Client: The target is glutaredoxin, a small redox protein, and the binder is a nanobody.

Target sequence: MFRIYGKEGCGSCQKLIMVMELLGKEYDYLILGDDFTEDEFEEKFPNKTLLPQVEYDGKYIGNGNETVQYLKEHRIF

Starting nanobody: QVQLVESGGGLVQTGDSLRLSCAASGRTSSSIYLGWFRQAPGKERELVAAIKTSSDSTYYADFAKGRFTISRDNAKNMLYLRMSSLKPEDTAVYYCAATRRSSGIGNYKAYRYWGQGTQVTVSS

Structure prediction before any mutation:
Amino acid sequence: MFRIYGKEGCGSCQKLIMVMELLGKEYDYLILGDDFTEDEFEEKFPNKTLLPQVEYDGKYIGNGNETVQYLKEHRIF
Amino acid sequence: QVQLVESGGGLVQTGDSLRLSCAASGRTSSSIYLGWFRQAPGKERELVAAIKTSSDSTYYADFAKGRFTISRDNAKNMLYLRMSSLKPEDTAVYYCAATRRSSGIGNYKAYRYWGQGTQVTVSS
Repeated sequence: MFRIYGKEGCGSCQKLIMVMELLGKEYDYLILGDDFTEDEFEEKFPNKTLLPQVEYDGKYIGNGNETVQYLKEHRIF
Repeated sequence: QVQLVESGGGLVQTGDSLRLSCAASGRTSSSIYLGWFRQAPGKERELVAAIKTSSDSTYYADFAKGRFTISRDNAKNMLYLRMSSLKPEDTAVYYCAATRRSSGIGNYKAYRYWGQGTQVTVSS
């Protein structure tokens, strides 16, 4: 399952969610302040400043743009 | 934060109708599903109905089909459950719930945000 770490008002987050829905991918969307803290984010994603940050089954995939690119490259599989 | 507050429960008779309301506040637009669950004493919470926020597609438990209707008013941040033809076995605490998870619509463990519940009691 994809885990998407984002925030309210995040355009890149909404773009990624749209892509996930289009491709029928399962995801869990987590919101800063509701589902995780800034300290938890820094601990999990050291030195990452962009949102969203994305995992698949605990493995780091990338930020929003990197994840969209990953999905495009693997959508034929 | 998502905050959910149910209202509209009470004591009614078999065959009556009742409308439950849920006032939502906070980041409700980020939720994927909004739903009604119920819990009778000694039982687990079970899905009554859910609605997908992106499409307004609805999902019903078998016992609810034809008797219950889920709906929402986005302008007022309200979720509703209209219950008709109520039976004693519908007696339970009814919960409003929300999730940002794209799957597990009928699984109460997939929902992260819960109201405090409203009691519905249907007498014979």

Where do they meet?

Consultant: Along the target strand around Tyr27 to Ile31, with nearby acidic loops and a helix bearing Glu21. Numbering is sequential along each chain, not by an antibody scheme. Every structure and binding verdict here comes from computation rather than experiment. Each variant is built on and compared with the best design so far, the incumbent.

Client: Binder Lys52, in CDR2, forms a salt bridge with target Glu21. Does binding get worse or better with arginine in place of Lys52?

Consultant: Worse, by prediction. No reliable pose emerges. Arginine keeps the charge, so its bulkier tip may be the difficulty.

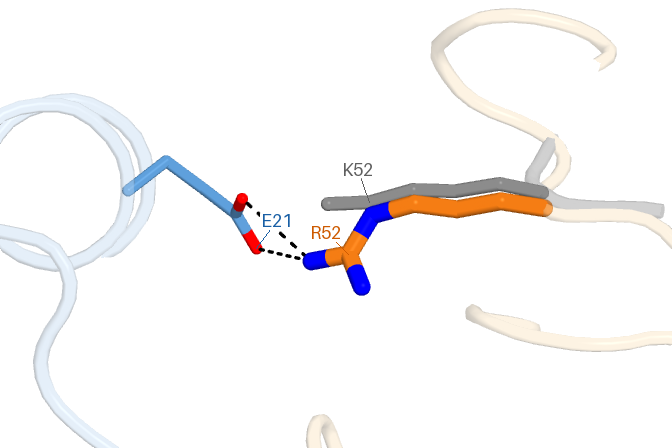
Arginine (orange, new) in place of Lys52 (gray, old), with target Glu21 (blue). Dashes in these pictures mark polar contacts in a single prediction; the text counts only contacts that most of the models share.

Client: In CDR1, Ser30 rests against target Ile31. Relative to the incumbent, is threonine in place of Ser30 tighter or looser?

Consultant: Neither; predicted affinity is about level. Threonine also reaches target Glu8, but binder Arg112 and Tyr113 lose links to target Asp28 and Asp35 respectively, perhaps offsetting that.

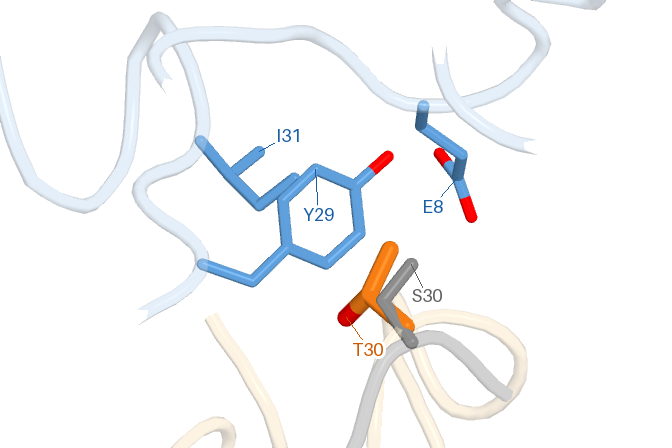
Threonine in place of Ser30, with target Glu8, Tyr29 and Ile31.

Client: What's the verdict on lysine in place of Ser29, a CDR1 residue that grazes target Glu8?

Consultant: Indifferent: no real change in computed binding. Lysine finds no lasting partner, despite the opposite charge nearby.

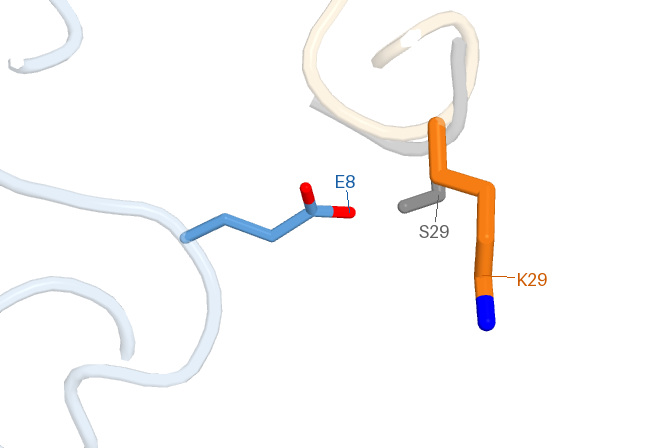
Lysine in place of Ser29, with target Glu8.

Client: Take threonine in place of Ser30, plus leucines in place of Ser31 in CDR1 and Ser55 in CDR2. Only Ser30 has a steady contact, with target Ile31. Worse or better?

Consultant: Far better, the predictions say, and this becomes the incumbent. Thr30 lies against target Glu8, Tyr29 and Ile31, and binder Ser29 gains a hydrogen bond to that glutamate. Neither leucine touches the target steadily, and threonine alone is neutral, so no single edit earns the credit.

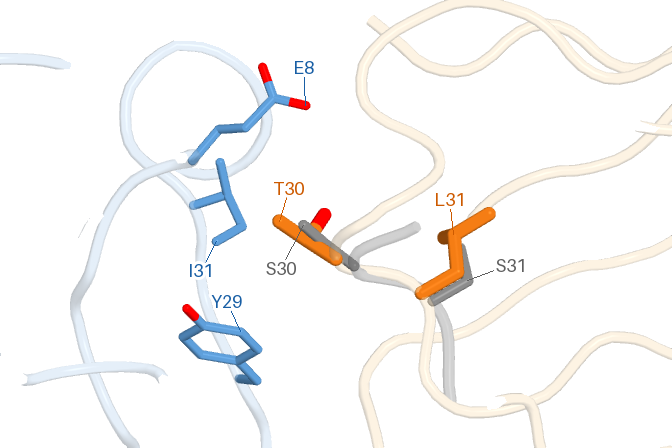
Threonine and leucine in place of Ser30 and Ser31, with target Glu8, Tyr29 and Ile31.

Client: Arg112, in CDR3, makes a salt bridge with target Asp35. Is histidine in place of Arg112 tighter or looser?

Consultant: Far looser, as modelled. Histidine holds no target contact, and binder Tyr113 loses its hydrogen bond to the same aspartate. A shorter, mostly neutral side chain probably cannot sustain the pairing.

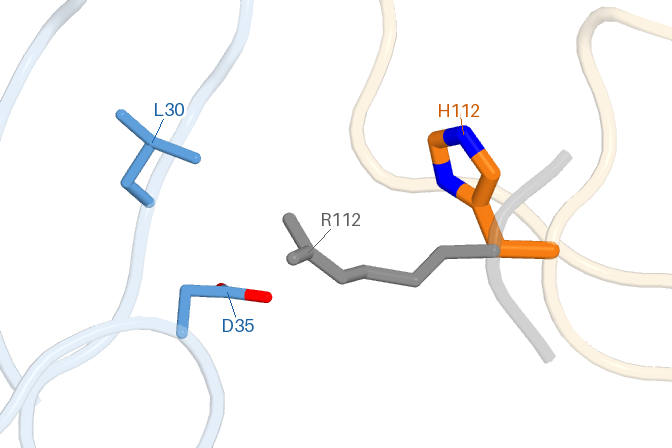
Histidine in place of Arg112, with target Leu30 and Asp35.

Client: Thr30 touches target Glu8, Tyr29 and Ile31. In CDR3, Arg100 bridges to target Asp34 and Asp35, and Ser102 hydrogen-bonds to target Tyr27. What's the verdict on tryptophan in place of Thr30, tyrosine in place of Arg100 and leucine in place of Ser102?

Consultant: Unfavorable: much weaker predicted binding, with no dependable pose. Lost charge and added bulk are both plausible causes.

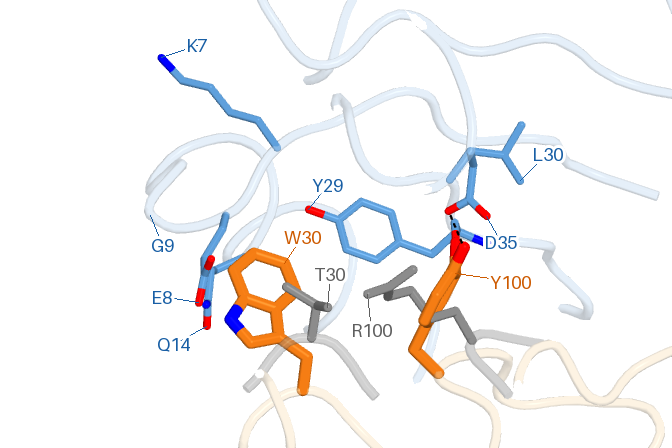
Tyrosine and tryptophan in place of Arg100 and Thr30, with target residues including Glu8, Tyr29 and Asp35.

Client: Ile32 in CDR1 leans on target Tyr27, and Ser103 in CDR3 on target Glu26. Is binding worse or better with valine in place of Ile32, tyrosine in place of Ser103 and tryptophan in place of the salt-bridging Arg100?

Consultant: Much worse, by prediction, and the pose is uncertain. Removing Arg100 again is suspect, but these edits cannot be separated.

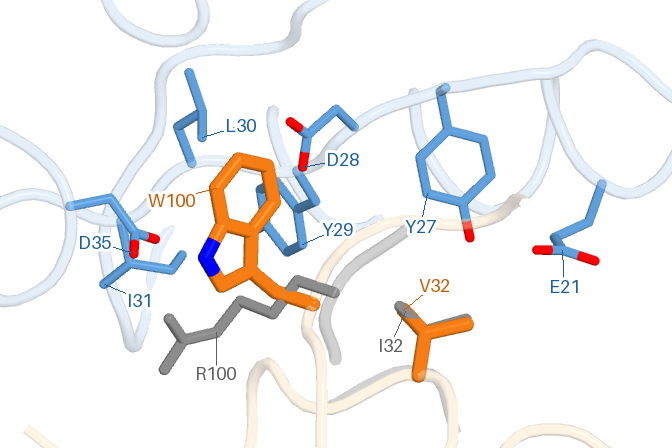
Tryptophan and valine in place of Arg100 and Ile32, overlaid on the incumbent's pose near target Tyr27, Tyr29 and Asp35.

Client: Besides its salt bridges, Arg100 pairs backbones with target Tyr29 and lies against that residue and target Ile31. Is histidine in place of Arg100, alone, tighter or looser?

Consultant: Far looser, as computed, with no settled pose. Histidine probably lacks the reach and charge to engage both aspartates.

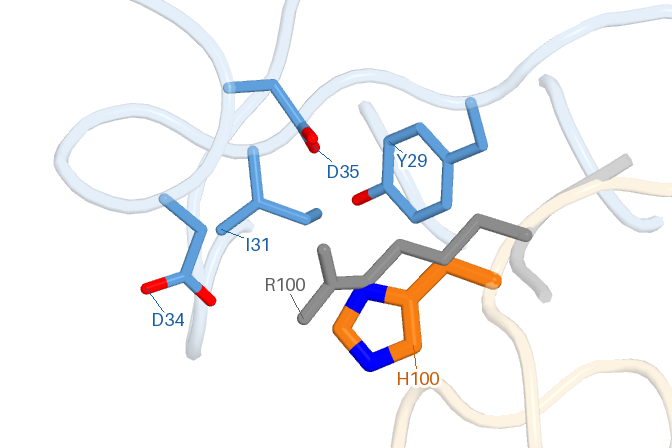
Histidine in place of Arg100, with target Tyr29, Ile31, Asp34 and Asp35.

Client: And the verdict on isoleucine in place of that same Arg100?

Consultant: Unfavorable: much weaker binding is expected, again without a trustworthy pose. A branched hydrocarbon apparently cannot replace arginine's long stem and charged tip.

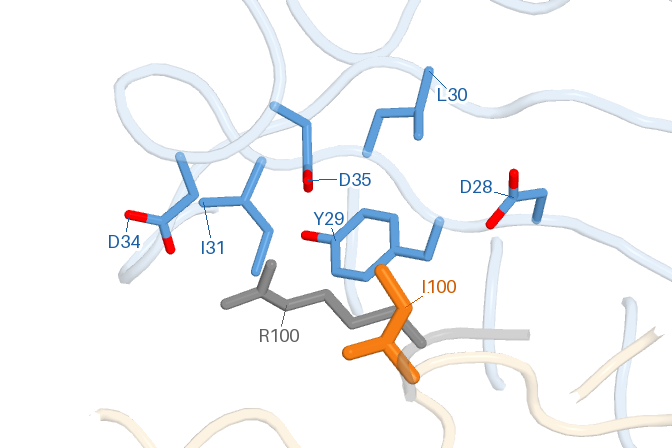
Isoleucine in place of Arg100, with target residues including Tyr29, Asp34 and Asp35.

Client: Tyr33, in CDR1, has no lasting target contact. Does binding get worse or better with isoleucine in place of Tyr33?

Consultant: Better, by prediction, so the edit carries forward. Ile33 makes no steady contact either, but neighboring Ile32 now reaches target Ile17 and Tyr29, and binder Arg27 bridges to target Glu8, while a few other contacts lapse. The effect may be indirect, through the loop's shape.

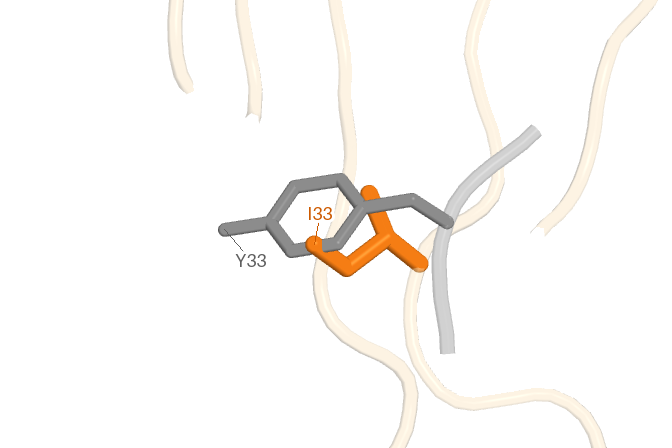
Isoleucine in place of Tyr33, with no target residue close enough to draw.

Client: Arg101, in CDR3, now forms a salt bridge with target Asp28. Is tyrosine in place of Arg101 tighter or looser?

Consultant: Far looser, as modelled. The ring rests on the aspartate but cannot complement its charge, which probably explains the drop.

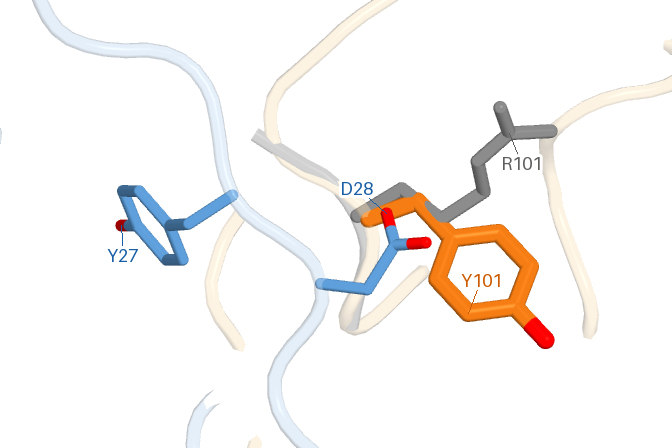
Tyrosine in place of Arg101, with target Tyr27 and Asp28.

Client: Ser102 bonds to the backbone of target Tyr27 through both its own backbone and its hydroxyl. What's the verdict on phenylalanine in place of Ser102?

Consultant: Unfavorable: much weaker computed binding. The backbone pairing survives, but the hydroxyl bond goes, as does binder Lys52's bridge to target Glu21. This spot seems to suit something small and polar.

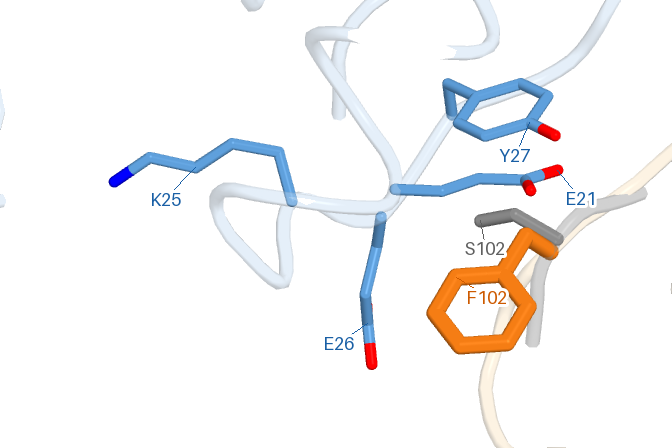
Phenylalanine in place of Ser102, with target Glu21, Lys25, Glu26 and Tyr27.

Client: Arg27, in CDR1, bridges to target Glu8 and Asp34. Worse or better with asparagine in place of Arg27?

Consultant: Worse, the predictions say. Asparagine still touches both acids and hydrogen-bonds to the aspartate, so the missing charge is the likely cost.

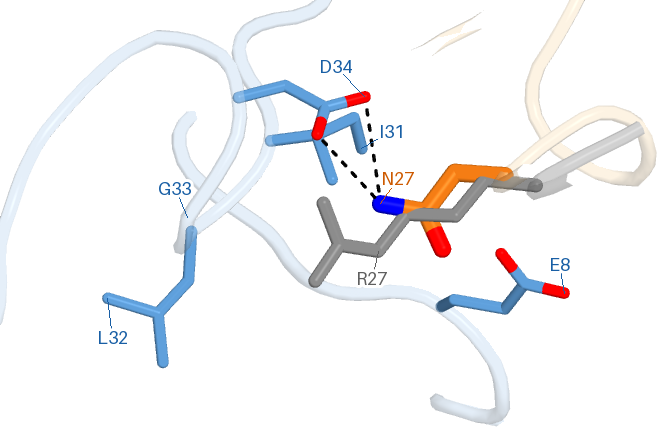
Asparagine in place of Arg27, with target residues including Glu8 and Asp34.

Client: Leu55 only brushes target Leu22. Is aspartate in place of Leu55 tighter or looser?

Consultant: Neither; expected affinity roughly matches the incumbent, which keeps its leucine. Aspartate finds no steady partner, suggesting this position contributes little here.

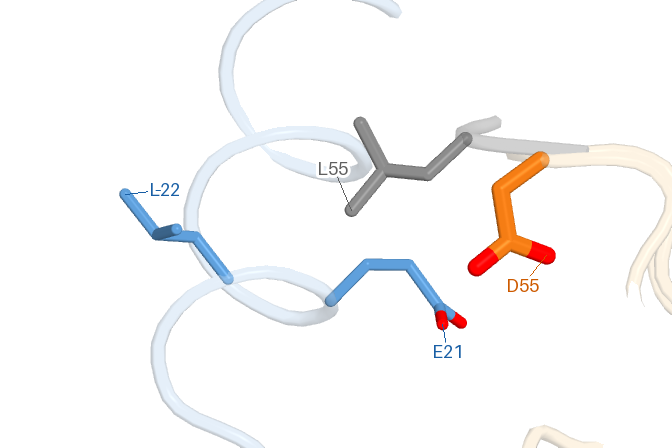
Aspartate in place of Leu55, with target Glu21 and Leu22.

Client: What's the verdict on glycine in place of Thr30, which sits against target Glu8 and Ile31?

Consultant: Unfavorable: much weaker predicted binding. Glycine merely skims target Glu8 and Tyr29, and binder Arg27 loses its bridge to that glutamate. Lost packing and a floppier loop could both contribute.

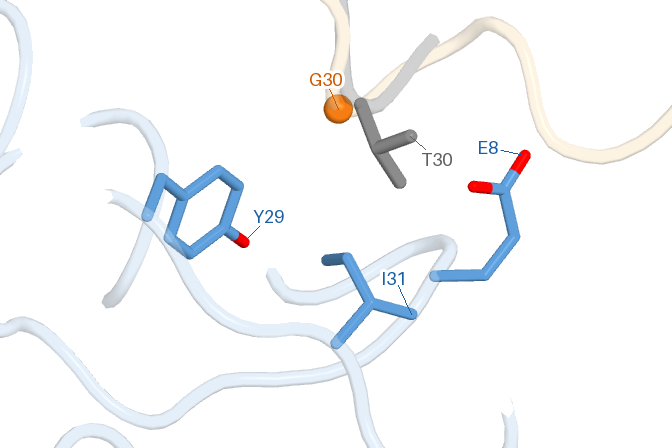
Glycine in place of Thr30, with target Glu8, Tyr29 and Ile31.

Client: Consider arginine in place of Thr30, tyrosine in place of Arg101 and isoleucine in place of Ser102. The originals contact target Glu8 and Ile31, Asp28, and Tyr27 respectively. Worse or better?

Consultant: Much worse, as computed, with no convincing pose. The tyrosine edit is very costly alone, so the others' share is unclear.

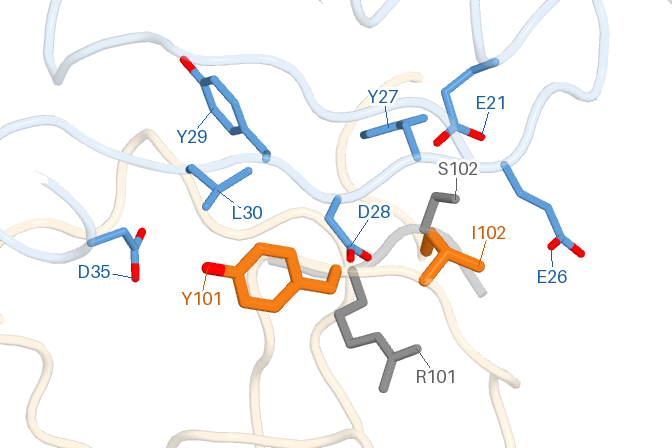
Isoleucine and tyrosine in place of Ser102 and Arg101, overlaid on the incumbent's pose near target Tyr27 and Asp28.

Client: Ile32 nestles among target Ile17, Tyr27 and Tyr29. Is leucine in place of Ile32 tighter or looser?

Consultant: Looser, by prediction. Leucine keeps both tyrosines but misses target Ile17. The two side chains are isomers, so branching probably matters.

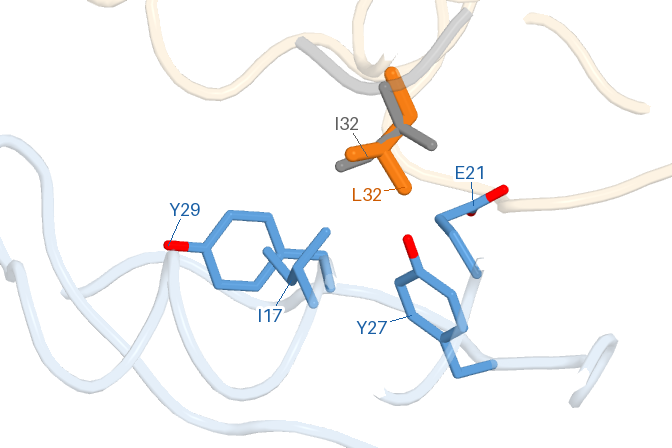
Leucine in place of Ile32, with target Ile17, Glu21, Tyr27 and Tyr29.

Client: What's the verdict on aspartate in place of Ser29, which lightly touches target Glu8, Gly9 and Gln14?

Consultant: Indifferent: no real change in modelled binding, so serine stays. A new hydrogen bond to the backbone of target Gly9 may be offset by repulsion from target Glu8.

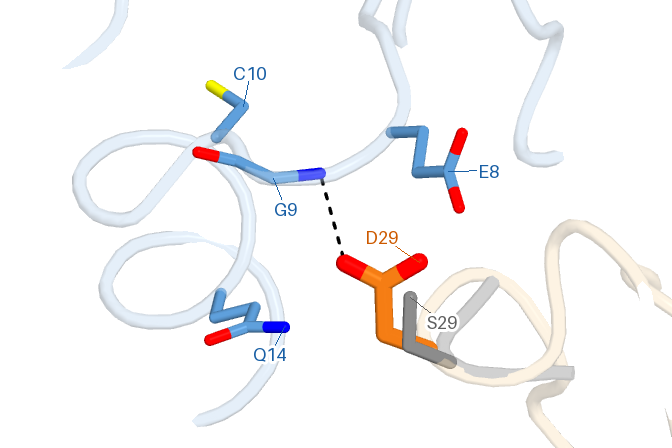
Aspartate in place of Ser29, with target Glu8, Gly9, Cys10 and Gln14.

Client: Ser54, in CDR2, scarcely reaches target Met18 and Glu21. Does binding get worse or better with leucine in place of Ser54?

Consultant: Better, the predictions say, and the edit is kept. Leucine settles against target Ile17, Met18 and Glu21, probably burying a greasy patch of helix that serine leaves open.

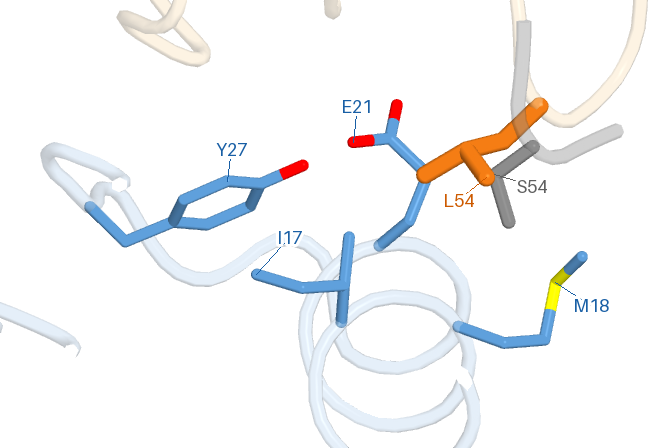
Leucine in place of Ser54, with target Ile17, Met18, Glu21 and Tyr27.

Client: Which design is best overall?

Consultant: The one carrying Thr30, Leu31, Ile33, Leu54 and Leu55. Its predicted binding is far better than the start's, and its interface is confidently modelled.

Final sequence: QVQLVESGGGLVQTGDSLRLSCAASGRTSTLIILGWFRQAPGKERELVAAIKTLLDSTYYADFAKGRFTISRDNAKNMLYLRMSSLKPEDTAVYYCAATRRSSGIGNYKAYRYWGQGTQVTVSS

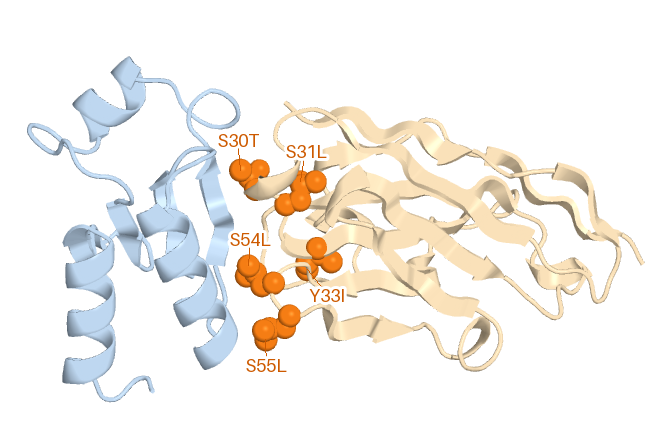
The final complex, target pale blue and binder pale orange, with side chains that differ from the start as orange spheres.

Client: So what does this target want from a binder?

Consultant: The predictions favor a CDR3 that pairs backbones with target Tyr27 and Tyr29, surrounded by positive charges facing the target's acids: binder Arg100 to Asp34 and Asp35, Arg101 to Asp28, Arg112 to Asp35, Arg27 to Asp34 and Lys52 to Glu21. They also favor a small hydroxyl side chain at binder position 102, threonine or serine at 30, isoleucine at 32 and 33, and leucine at 54 against the helix. Binder positions 29 and 55 tolerate the charged residues tried.

They argue against replacing those arginines, enlarging Ser102 or stripping position 30 to glycine, and even against the conservative edits of arginine at 52 and leucine at 32.